# Shaping a minibinder against a YolD-like protein

The starting design is an 85-residue helical minibinder that lies against a helix and the neighbouring strands of a YolD-like protein from Brevibacillus.

Target sequence: MARESSQEAEYPAAGSMAAFVERPVVAEDDFGEMCFRIYDSTQYSYPIHIKWFEKAAGVYGTVNGAWGLVREIDVEHYSVKLVNQDDSRWIRVKDIVSVTK

Starting binder sequence: SEEEERERLREARAGLERLIERLRRKGRHRLARRVARIVREELEALFTNPAVARELFRLVGREGDPEDFAILLFIMFNVVRRRNQ

Backbone model:
């Protein structure tokens, strides 16, 4: 008797674990420089590239990046709002792994 | 206005004093003293001299936690935001 495939689940396919990484380690001196760069960028109005970690499963997740300007700080949730032409998003300060110009 | 800028600096001082007290409550007494010295002696320079601001962020980054950073960013950002409006 042939096995019929029932309706497939609507779940997105789980991301490849080969694409997932552990949370990067950020040196303490580098973290201070990153936050200073956010401040400096807002003072002089130049865009920055922020990379941040997004947890997916256990200790694994993805590192994502975007260009923009930080327009808001949420002190209650310890987050920065990165804004560009297409998007805005909140990034927790603890998840930031690099800030470059 | 110049009066609004002075108010922003007064609020920044108050915010930084709260950060210092937070550090003291966490037992970070050496860090709190170093931040307090900068606030007492170089408050205006924090907002006009990038080297002083960089020193403060590096100091807090070395010994603080991400929450301390977010608080510091919030304080410093409010001064910058008002200047840019």
């Amino acid at each position: 008797m042939a096995r019929e495939s029932s309706q497939e689940a609507e779940y997105p396919a789980a991301g490849s674990m080969a694409a997932f990484v552990e949370r990067p380690v950020v040196a303490e001196d580098d973290f201070g420089e990153m936050c200073f760069r956010i401040y400096d960028s807002t003072q002089y109005s130049y865009p920055i590239h922020i990379k941040w970690f997004e947890k997916a499963a256990g200790v694994y997740g993805t590192v994502n990046g975007a260009w923009g300007l930080v327009r808001e700080i949420d002190v209650e949730h310890y987050s920065v709002k990165l804004v560009n032409q297409d998007d805005s998003r909140w990034i927790r300060v603890k998840d930031i792994v690099s800030v470059t110009k | 206005s110049e009066e609004e800028e002075r108010e922003r600096l007064r609020e920044a001082r108050a915010g930084l004093e709260r950060l210092i007290e937070r550090l003291r409550r966490k037992g970070r007494h050496r860090l709190a003293r170093r931040v307090a010295r900068i606030v007492r002696e170089e408050l205006e320079a924090l907002f006009t001299n990038p080297a002083v601001a960089r020193e403060l962020f590096r100091l807090v980054g070395r010994e603080g936690d991400p929450e301390d950073f977010a608080i510091l960013l919030f304080i410093m950002f409010n001064v910058v935001r008002r200047r840019n409006q």

Binder helix 3 runs beside target Glu33, Cys35, Phe36 and Tyr39, and forms salt bridges with target Asp29 and Glu33. Binder helix 4 touches the same target helix and reaches across to the strand region around target Ile73 and Tyr78. All structures and effects on binding here come from computation, not experiment.

Each variant is built on the best design so far and compared with it.

## Helix 1 and the far end of helix 4

Q: Binder Arg8, in helix 1, has no steady contact with the target. What happens with Arg8 to Ile?

A: The variant ranks better and becomes the best design so far, so Ile8 carries forward. Ile8 has no steady target contact either, and binder Arg54 stops packing against target Glu33, though their salt bridge remains. The contacts do not explain the gain.

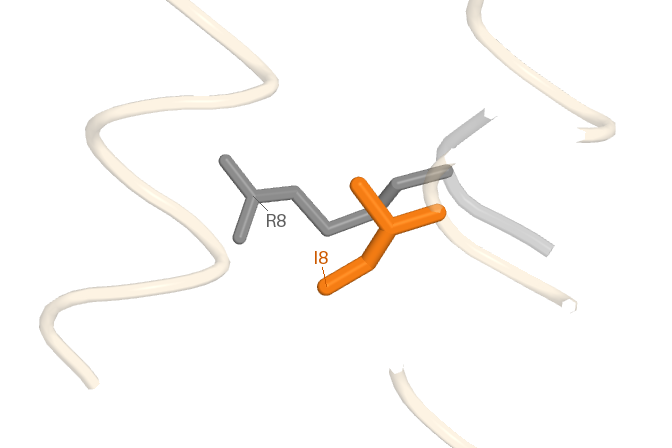
Arg8 to Ile, with the old side chain gray and the new one orange; target residues, blue in these close-ups, are too distant to appear here. The close-ups each come from a single predicted structure, whose polar contacts are dashed; a bond that most other predictions lack is treated as absent in the text.

Q: Binder Met76, in helix 4, rests against target Tyr39. How does Met76 to Phe fare?

A: It ranks worse, and Met76 stays. The new ring still meets Tyr39, while binder Leu73 trades target Ile73 for Cys35. The stiffer side chain may nudge helix 4 away from the strand in this setting.

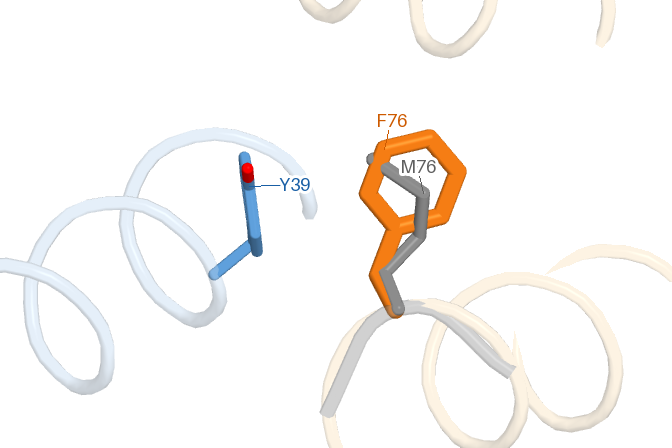
Met76 to Phe, beside target Tyr39.

Q: Binder Arg22 has no steady target contact, Phe74 lies on target Ile73 and Val75, and Val80 meets target Tyr39 and Gln43. What follows from Arg22 to Lys, Phe74 to Arg and Val80 to Ala together?

A: The combination ranks far worse. Lys22 stays clear of the target, Arg74 keeps the old partners, and Ala80 adds target Thr42. Binder Asn84 also gains a hydrogen bond to the Thr42 backbone. Alanine may fill its site less well than valine, but no single replacement can be blamed.

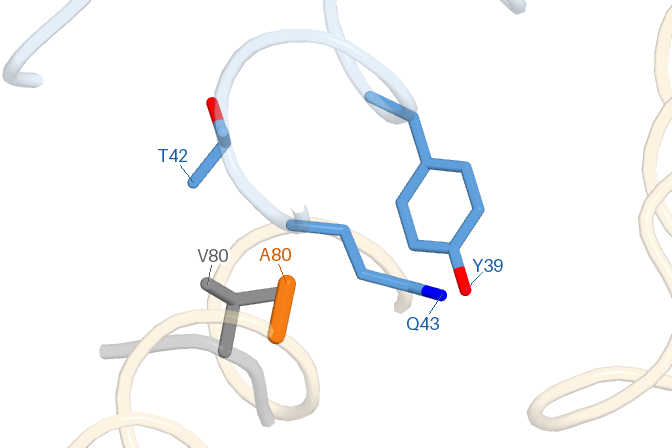
Val80 to Ala, with target Tyr39, Thr42 and Gln43.

## Helix 3 against the target helix

Q: Binder Phe57 sits among target Cys35, Phe36 and Tyr39. What does Phe57 to Ala do?

A: This variant ranks far worse. The model cannot place it reliably on the target, so there are no new contacts to read. Removing the ring probably leaves a hollow in the hydrophobic centre of the interface.

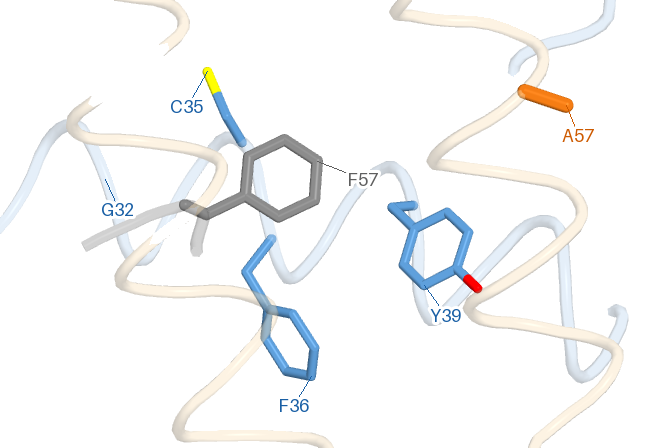
Phe57 to Ala, laid onto the earlier pose near target Cys35, Phe36 and Tyr39.

Q: At that same site among target Cys35, Phe36 and Tyr39, how does binder Phe57 to Met compare?

A: It too ranks far worse, and its position on the target is uncertain. Methionine is sizeable and hydrophobic, so the site seems to need something more specific, perhaps a flat, rigid ring beside the target's aromatics.

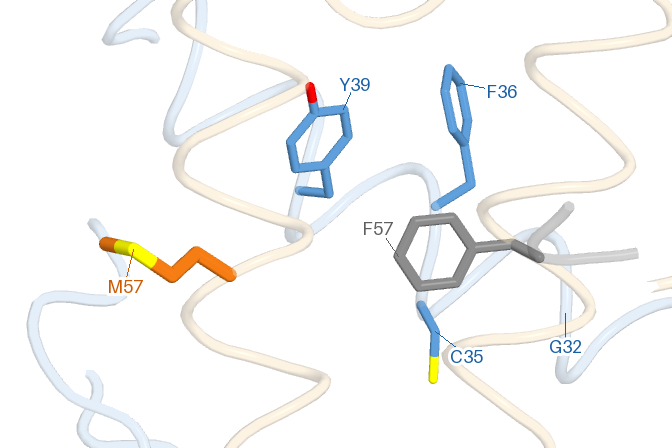
Phe57 to Met, laid onto the earlier pose near target Cys35, Phe36 and Tyr39.

## Around target Tyr78

Q: Binder Ala70, in helix 4, touches target Tyr78. What is the effect of Ala70 to Ser?

A: The design ranks far worse. Ser70 still touches Tyr78, but binder Phe69 loses target Gly32. A hydroxyl may be costly in a snug nonpolar spot, and serine also favors helices less than alanine does.

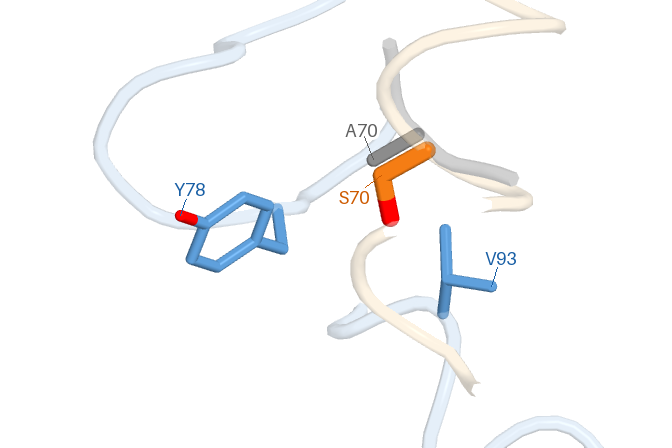
Ala70 to Ser, with target Tyr78 and Val93.

Q: Binder Glu67 also leans on target Tyr78. Where does Glu67 to Gln land?

A: Despite the similar shape, it ranks far worse. Gln67 keeps the Tyr78 contact, and binder Leu73 shifts from target Ile73 to Cys35. The negative charge may steady the start of helix 4, although the contacts alone do not account for so large a drop.

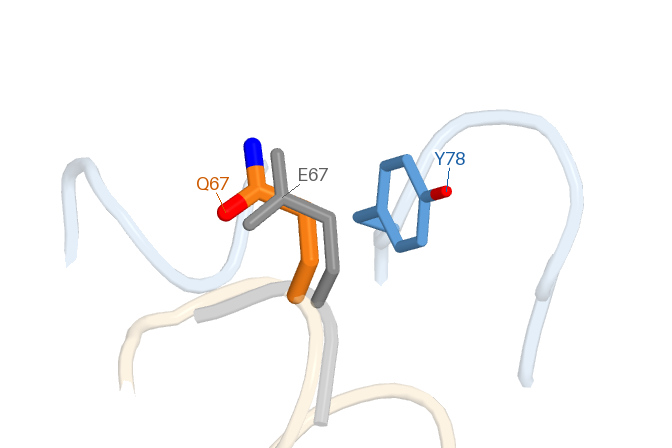
Glu67 to Gln, beside target Tyr78.

## Across the hydrophobic face

Q: Binder Phe57 meets target Cys35, Phe36 and Tyr39, Ala70 meets target Tyr78, and Val80 meets target Tyr39 and Gln43. What comes of Phe57 to Leu, Ala70 to Pro and Val80 to Ile?

A: Together they rank far worse, and no dependable binding arrangement emerges. Leucine lacks the ring and proline can disrupt a helix, so either could be responsible. The effect of Ile80 cannot be separated out.

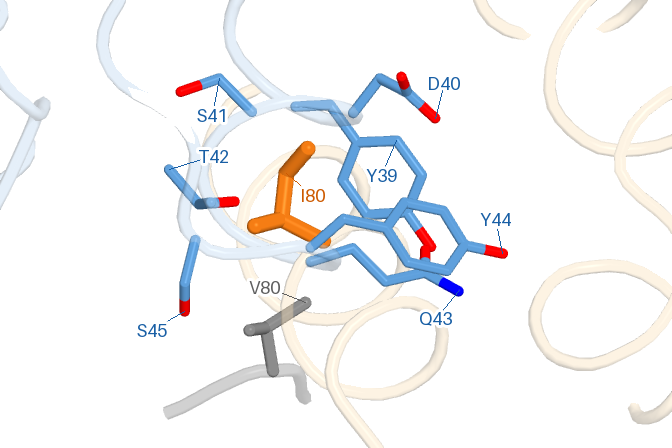
Val80 to Ile, laid onto the earlier pose near target Tyr39, Thr42 and Gln43.

Q: Binder Leu73 contacts target Ile38, Tyr39 and Ile73, and binder Phe74 covers target Ile73 and Val75. Binder Phe77 spans target Thr42, Arg71, Glu72 and Ile73. What about Leu73 to Tyr, Phe74 to Leu and Phe77 to His?

A: The result ranks far worse. Tyr73 keeps the old contacts and adds a hydrogen bond to target Thr42, but Leu74 only grazes its partners and His77 retains just Thr42. Binder Phe69 also leaves target Phe31 and Gly32 for Val93. The lost packing probably outweighs the new bond, though the replacements share the outcome.

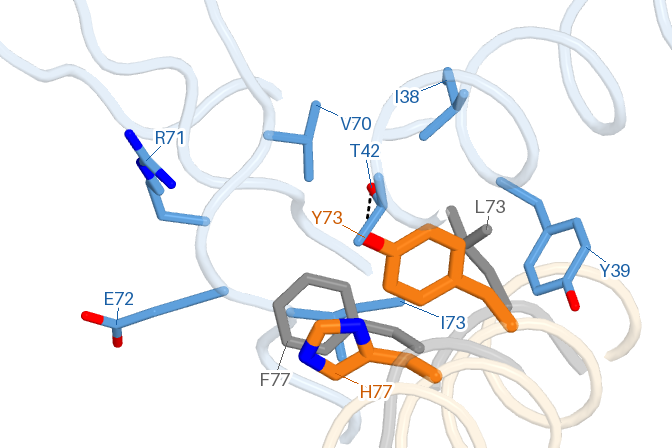
Leu73 to Tyr and Phe77 to His, with target Ile38, Tyr39, Thr42 and Arg71 through Ile73.

Q: Returning to binder Ala70 and its contact with target Tyr78, what does Ala70 to Lys bring?

A: It ranks far worse. The binder shifts, and Lys70 now lies against target Phe36 and Tyr39, forming a salt bridge with Asp40. Binder Pro66, Glu67 and Leu73 lose target Lys94, Tyr78 and Ile38, respectively. Taken with the serine result, this suggests the original site needs a small, nonpolar side chain.

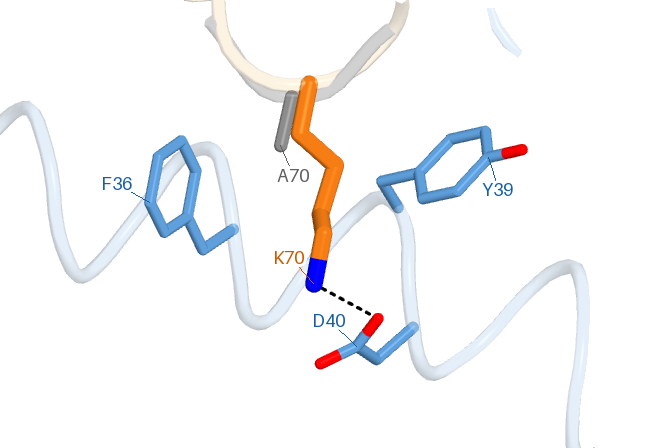
Ala70 to Lys, with the old binder laid onto the new pose beside target Phe36, Tyr39 and Asp40.

## Around target Gly32 and Phe36

Q: Binder Phe57 lies against target Cys35, Phe36 and Tyr39, Gly61 brushes target Glu28 and Gly32, and Phe69 covers target Phe31, Gly32 and Cys35. How do Phe57 to Ile, Gly61 to Asn and Phe69 to Ile perform?

A: This set ranks far worse and cannot be positioned with confidence. Losing the Phe57 ring could be enough, so little can be concluded about the other two replacements.

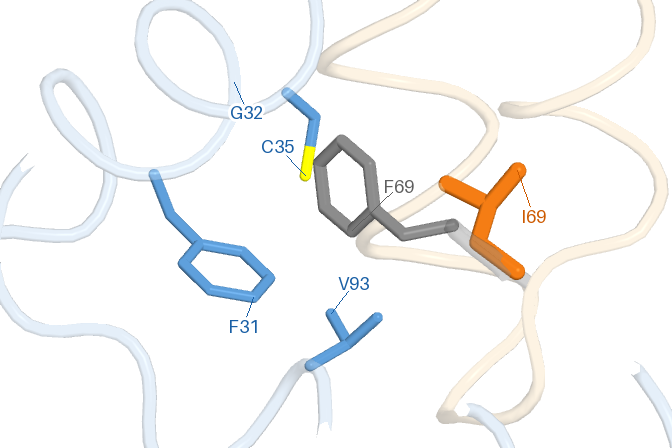
Phe69 to Ile, laid onto the earlier pose near target Phe31, Gly32, Cys35 and Val93.

Q: Binder Gly61 makes only light contact with target Glu28 and Gly32. What happens with Gly61 to Asp alone?

A: The variant ranks far worse. Asp61 ends up grazing target Tyr39 instead, which suggests that the binder has moved. There may be little room for a side chain at the original site, and a carboxylate there would face acidic target Glu28 and Asp29.

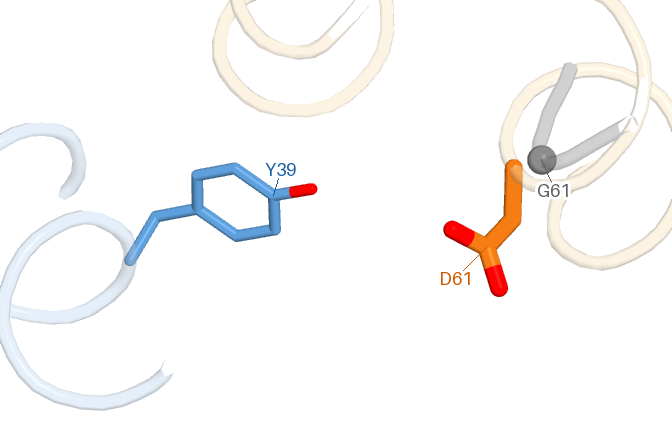
Gly61 to Asp, with the old binder laid onto the new pose near target Tyr39.

Q: With binder Phe57 nestled against target Cys35, Phe36 and Tyr39, what does Phe57 to Arg give?

A: Arginine ranks far worse, with no trustworthy placement. It has a flat end group, but burying its charge in this hydrophobic patch is likely to be costly.

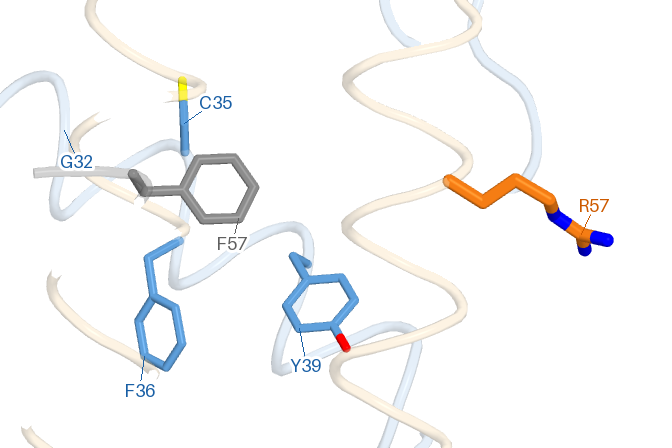
Phe57 to Arg, laid onto the earlier pose near target Cys35, Phe36 and Tyr39.

Q: Binder Phe57 occupies that patch, Gly61 skims target Glu28 and Gly32, and Arg62 forms a salt bridge with target Asp29. What results from Phe57 to His, Gly61 to Ala and Arg62 to Leu?

A: The trio ranks far worse, leaving the modelled complex uncertain. Histidine is smaller and more polar than phenylalanine, alanine adds bulk, and leucine cannot form a salt bridge. Any of these may contribute.

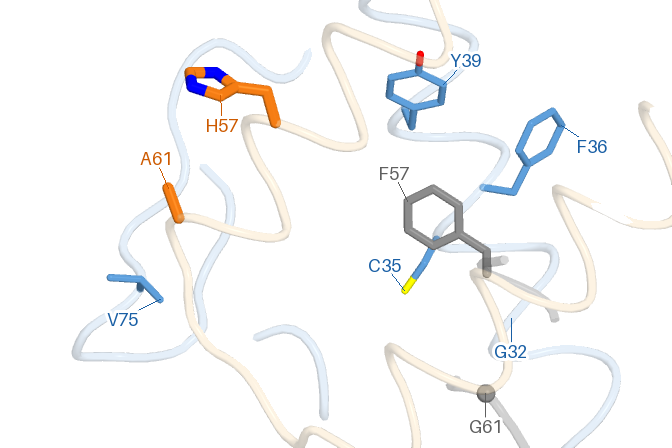
Phe57 to His and Gly61 to Ala, laid onto the earlier pose near target Gly32, Cys35, Phe36 and Tyr39.

## The centre and edges of the interface

Q: Binder Leu73 links target Ile38 and Tyr39 in the helix with target Ile73 in the strand. How does Leu73 to Ile rank?

A: It ranks worse. The new isoleucine touches target Cys35 and Ile73 but loses Ile38 and Tyr39. Branching closer to the backbone probably gives it the wrong shape to span the same space.

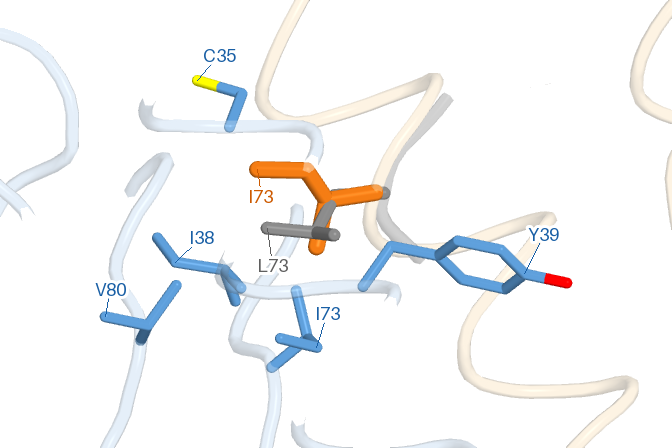
Leu73 to Ile, with target Cys35, Ile38, Tyr39 and Ile73.

Q: Binder Arg54 forms a salt bridge with target Glu33 and rests on target Phe36. What changes with Arg54 to Gln?

A: The design ranks worse. Gln54 keeps the Phe36 contact and hydrogen bonds to Glu33, which binder Arg58 now lies against. A neutral hydrogen bond seems an incomplete substitute for the charge pair.

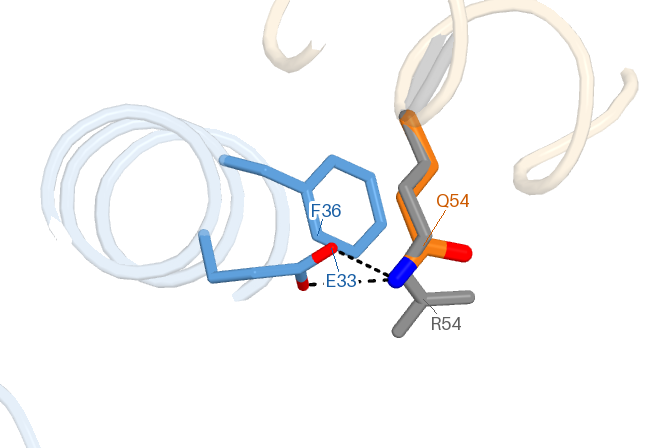
Arg54 to Gln, with target Glu33 and Phe36.

Q: Binder Phe69 covers target Phe31, Gly32 and Cys35, Phe74 lies on target Ile73 and Val75, and Met76 meets target Tyr39. What do Phe69 to Leu, Phe74 to Lys and Met76 to Phe do together?

A: This variant ranks far better and becomes the best design so far. Each new side chain keeps its predecessor's partners, and binder Pro66 gains target Val93. Leucine may let helix 4 settle more closely, while lysine can lay its hydrocarbon stem on the target and leave its charge in water. No single replacement can take the credit. Phe76 ranked worse alone, so it either depends on its companions or is carried by them.

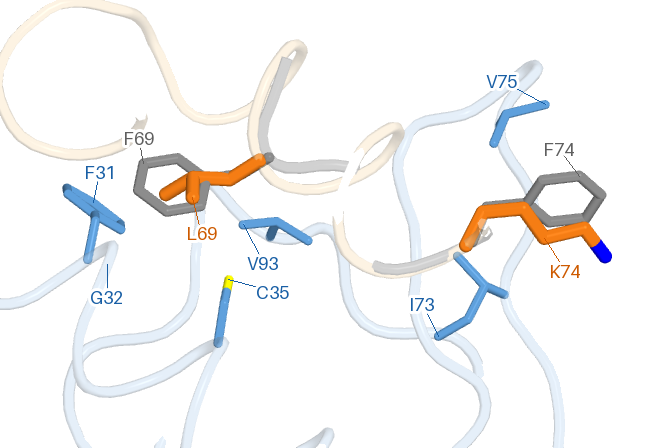
Phe69 to Leu and Phe74 to Lys, with target Phe31, Gly32, Cys35, Ile73, Val75 and Val93.

## What this target wants

The best design overall carries Arg8 to Ile, Phe69 to Leu, Phe74 to Lys and Met76 to Phe. It ranks far better than the start, and its interface is predicted with confidence.

Final binder sequence: SEEEEREILREARAGLERLIERLRRKGRHRLARRVARIVREELEALFTNPAVARELFRLVGREGDPEDLAILLKIFFNVVRRRNQ

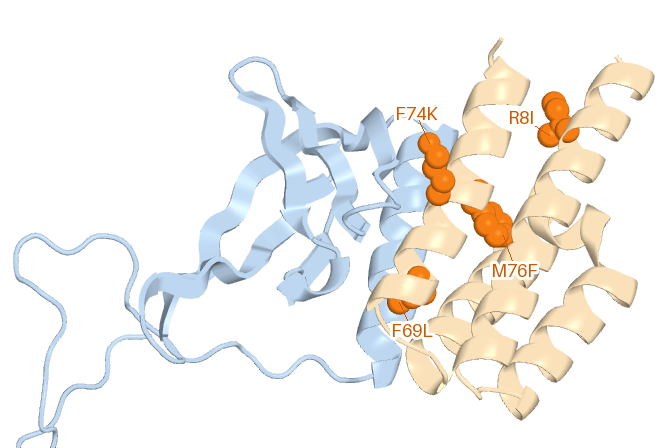
The whole final complex, with the target pale blue, the binder pale orange and side chains that differ from the start as orange spheres.

The predictions favor a closely fitted hydrophobic centre over target Cys35, Phe36 and Tyr39. Binder position 57 wants phenylalanine, since every variant without it ranked far worse. Leucine is preferred to isoleucine at binder position 73. Binder Phe77 and Val80 extend the packing toward the target strand and Gln43, although neither was tested alone.

In the tight spots, the predictions favor alanine at binder position 70, against target Tyr78, and glycine at 61. At the edges they favor keeping binder Glu67 and the salt bridge from binder Arg54 to target Glu33; the bridge from binder Arg62 to target Asp29 also persists. Binder Leu69, Lys74 and Phe76 are supported as a set.

The modelled results argue against removing the ring at binder position 57, putting polar or long side chains at 70, or placing an acid at 61. They also caution against trading established packing for a new hydrogen bond or salt bridge.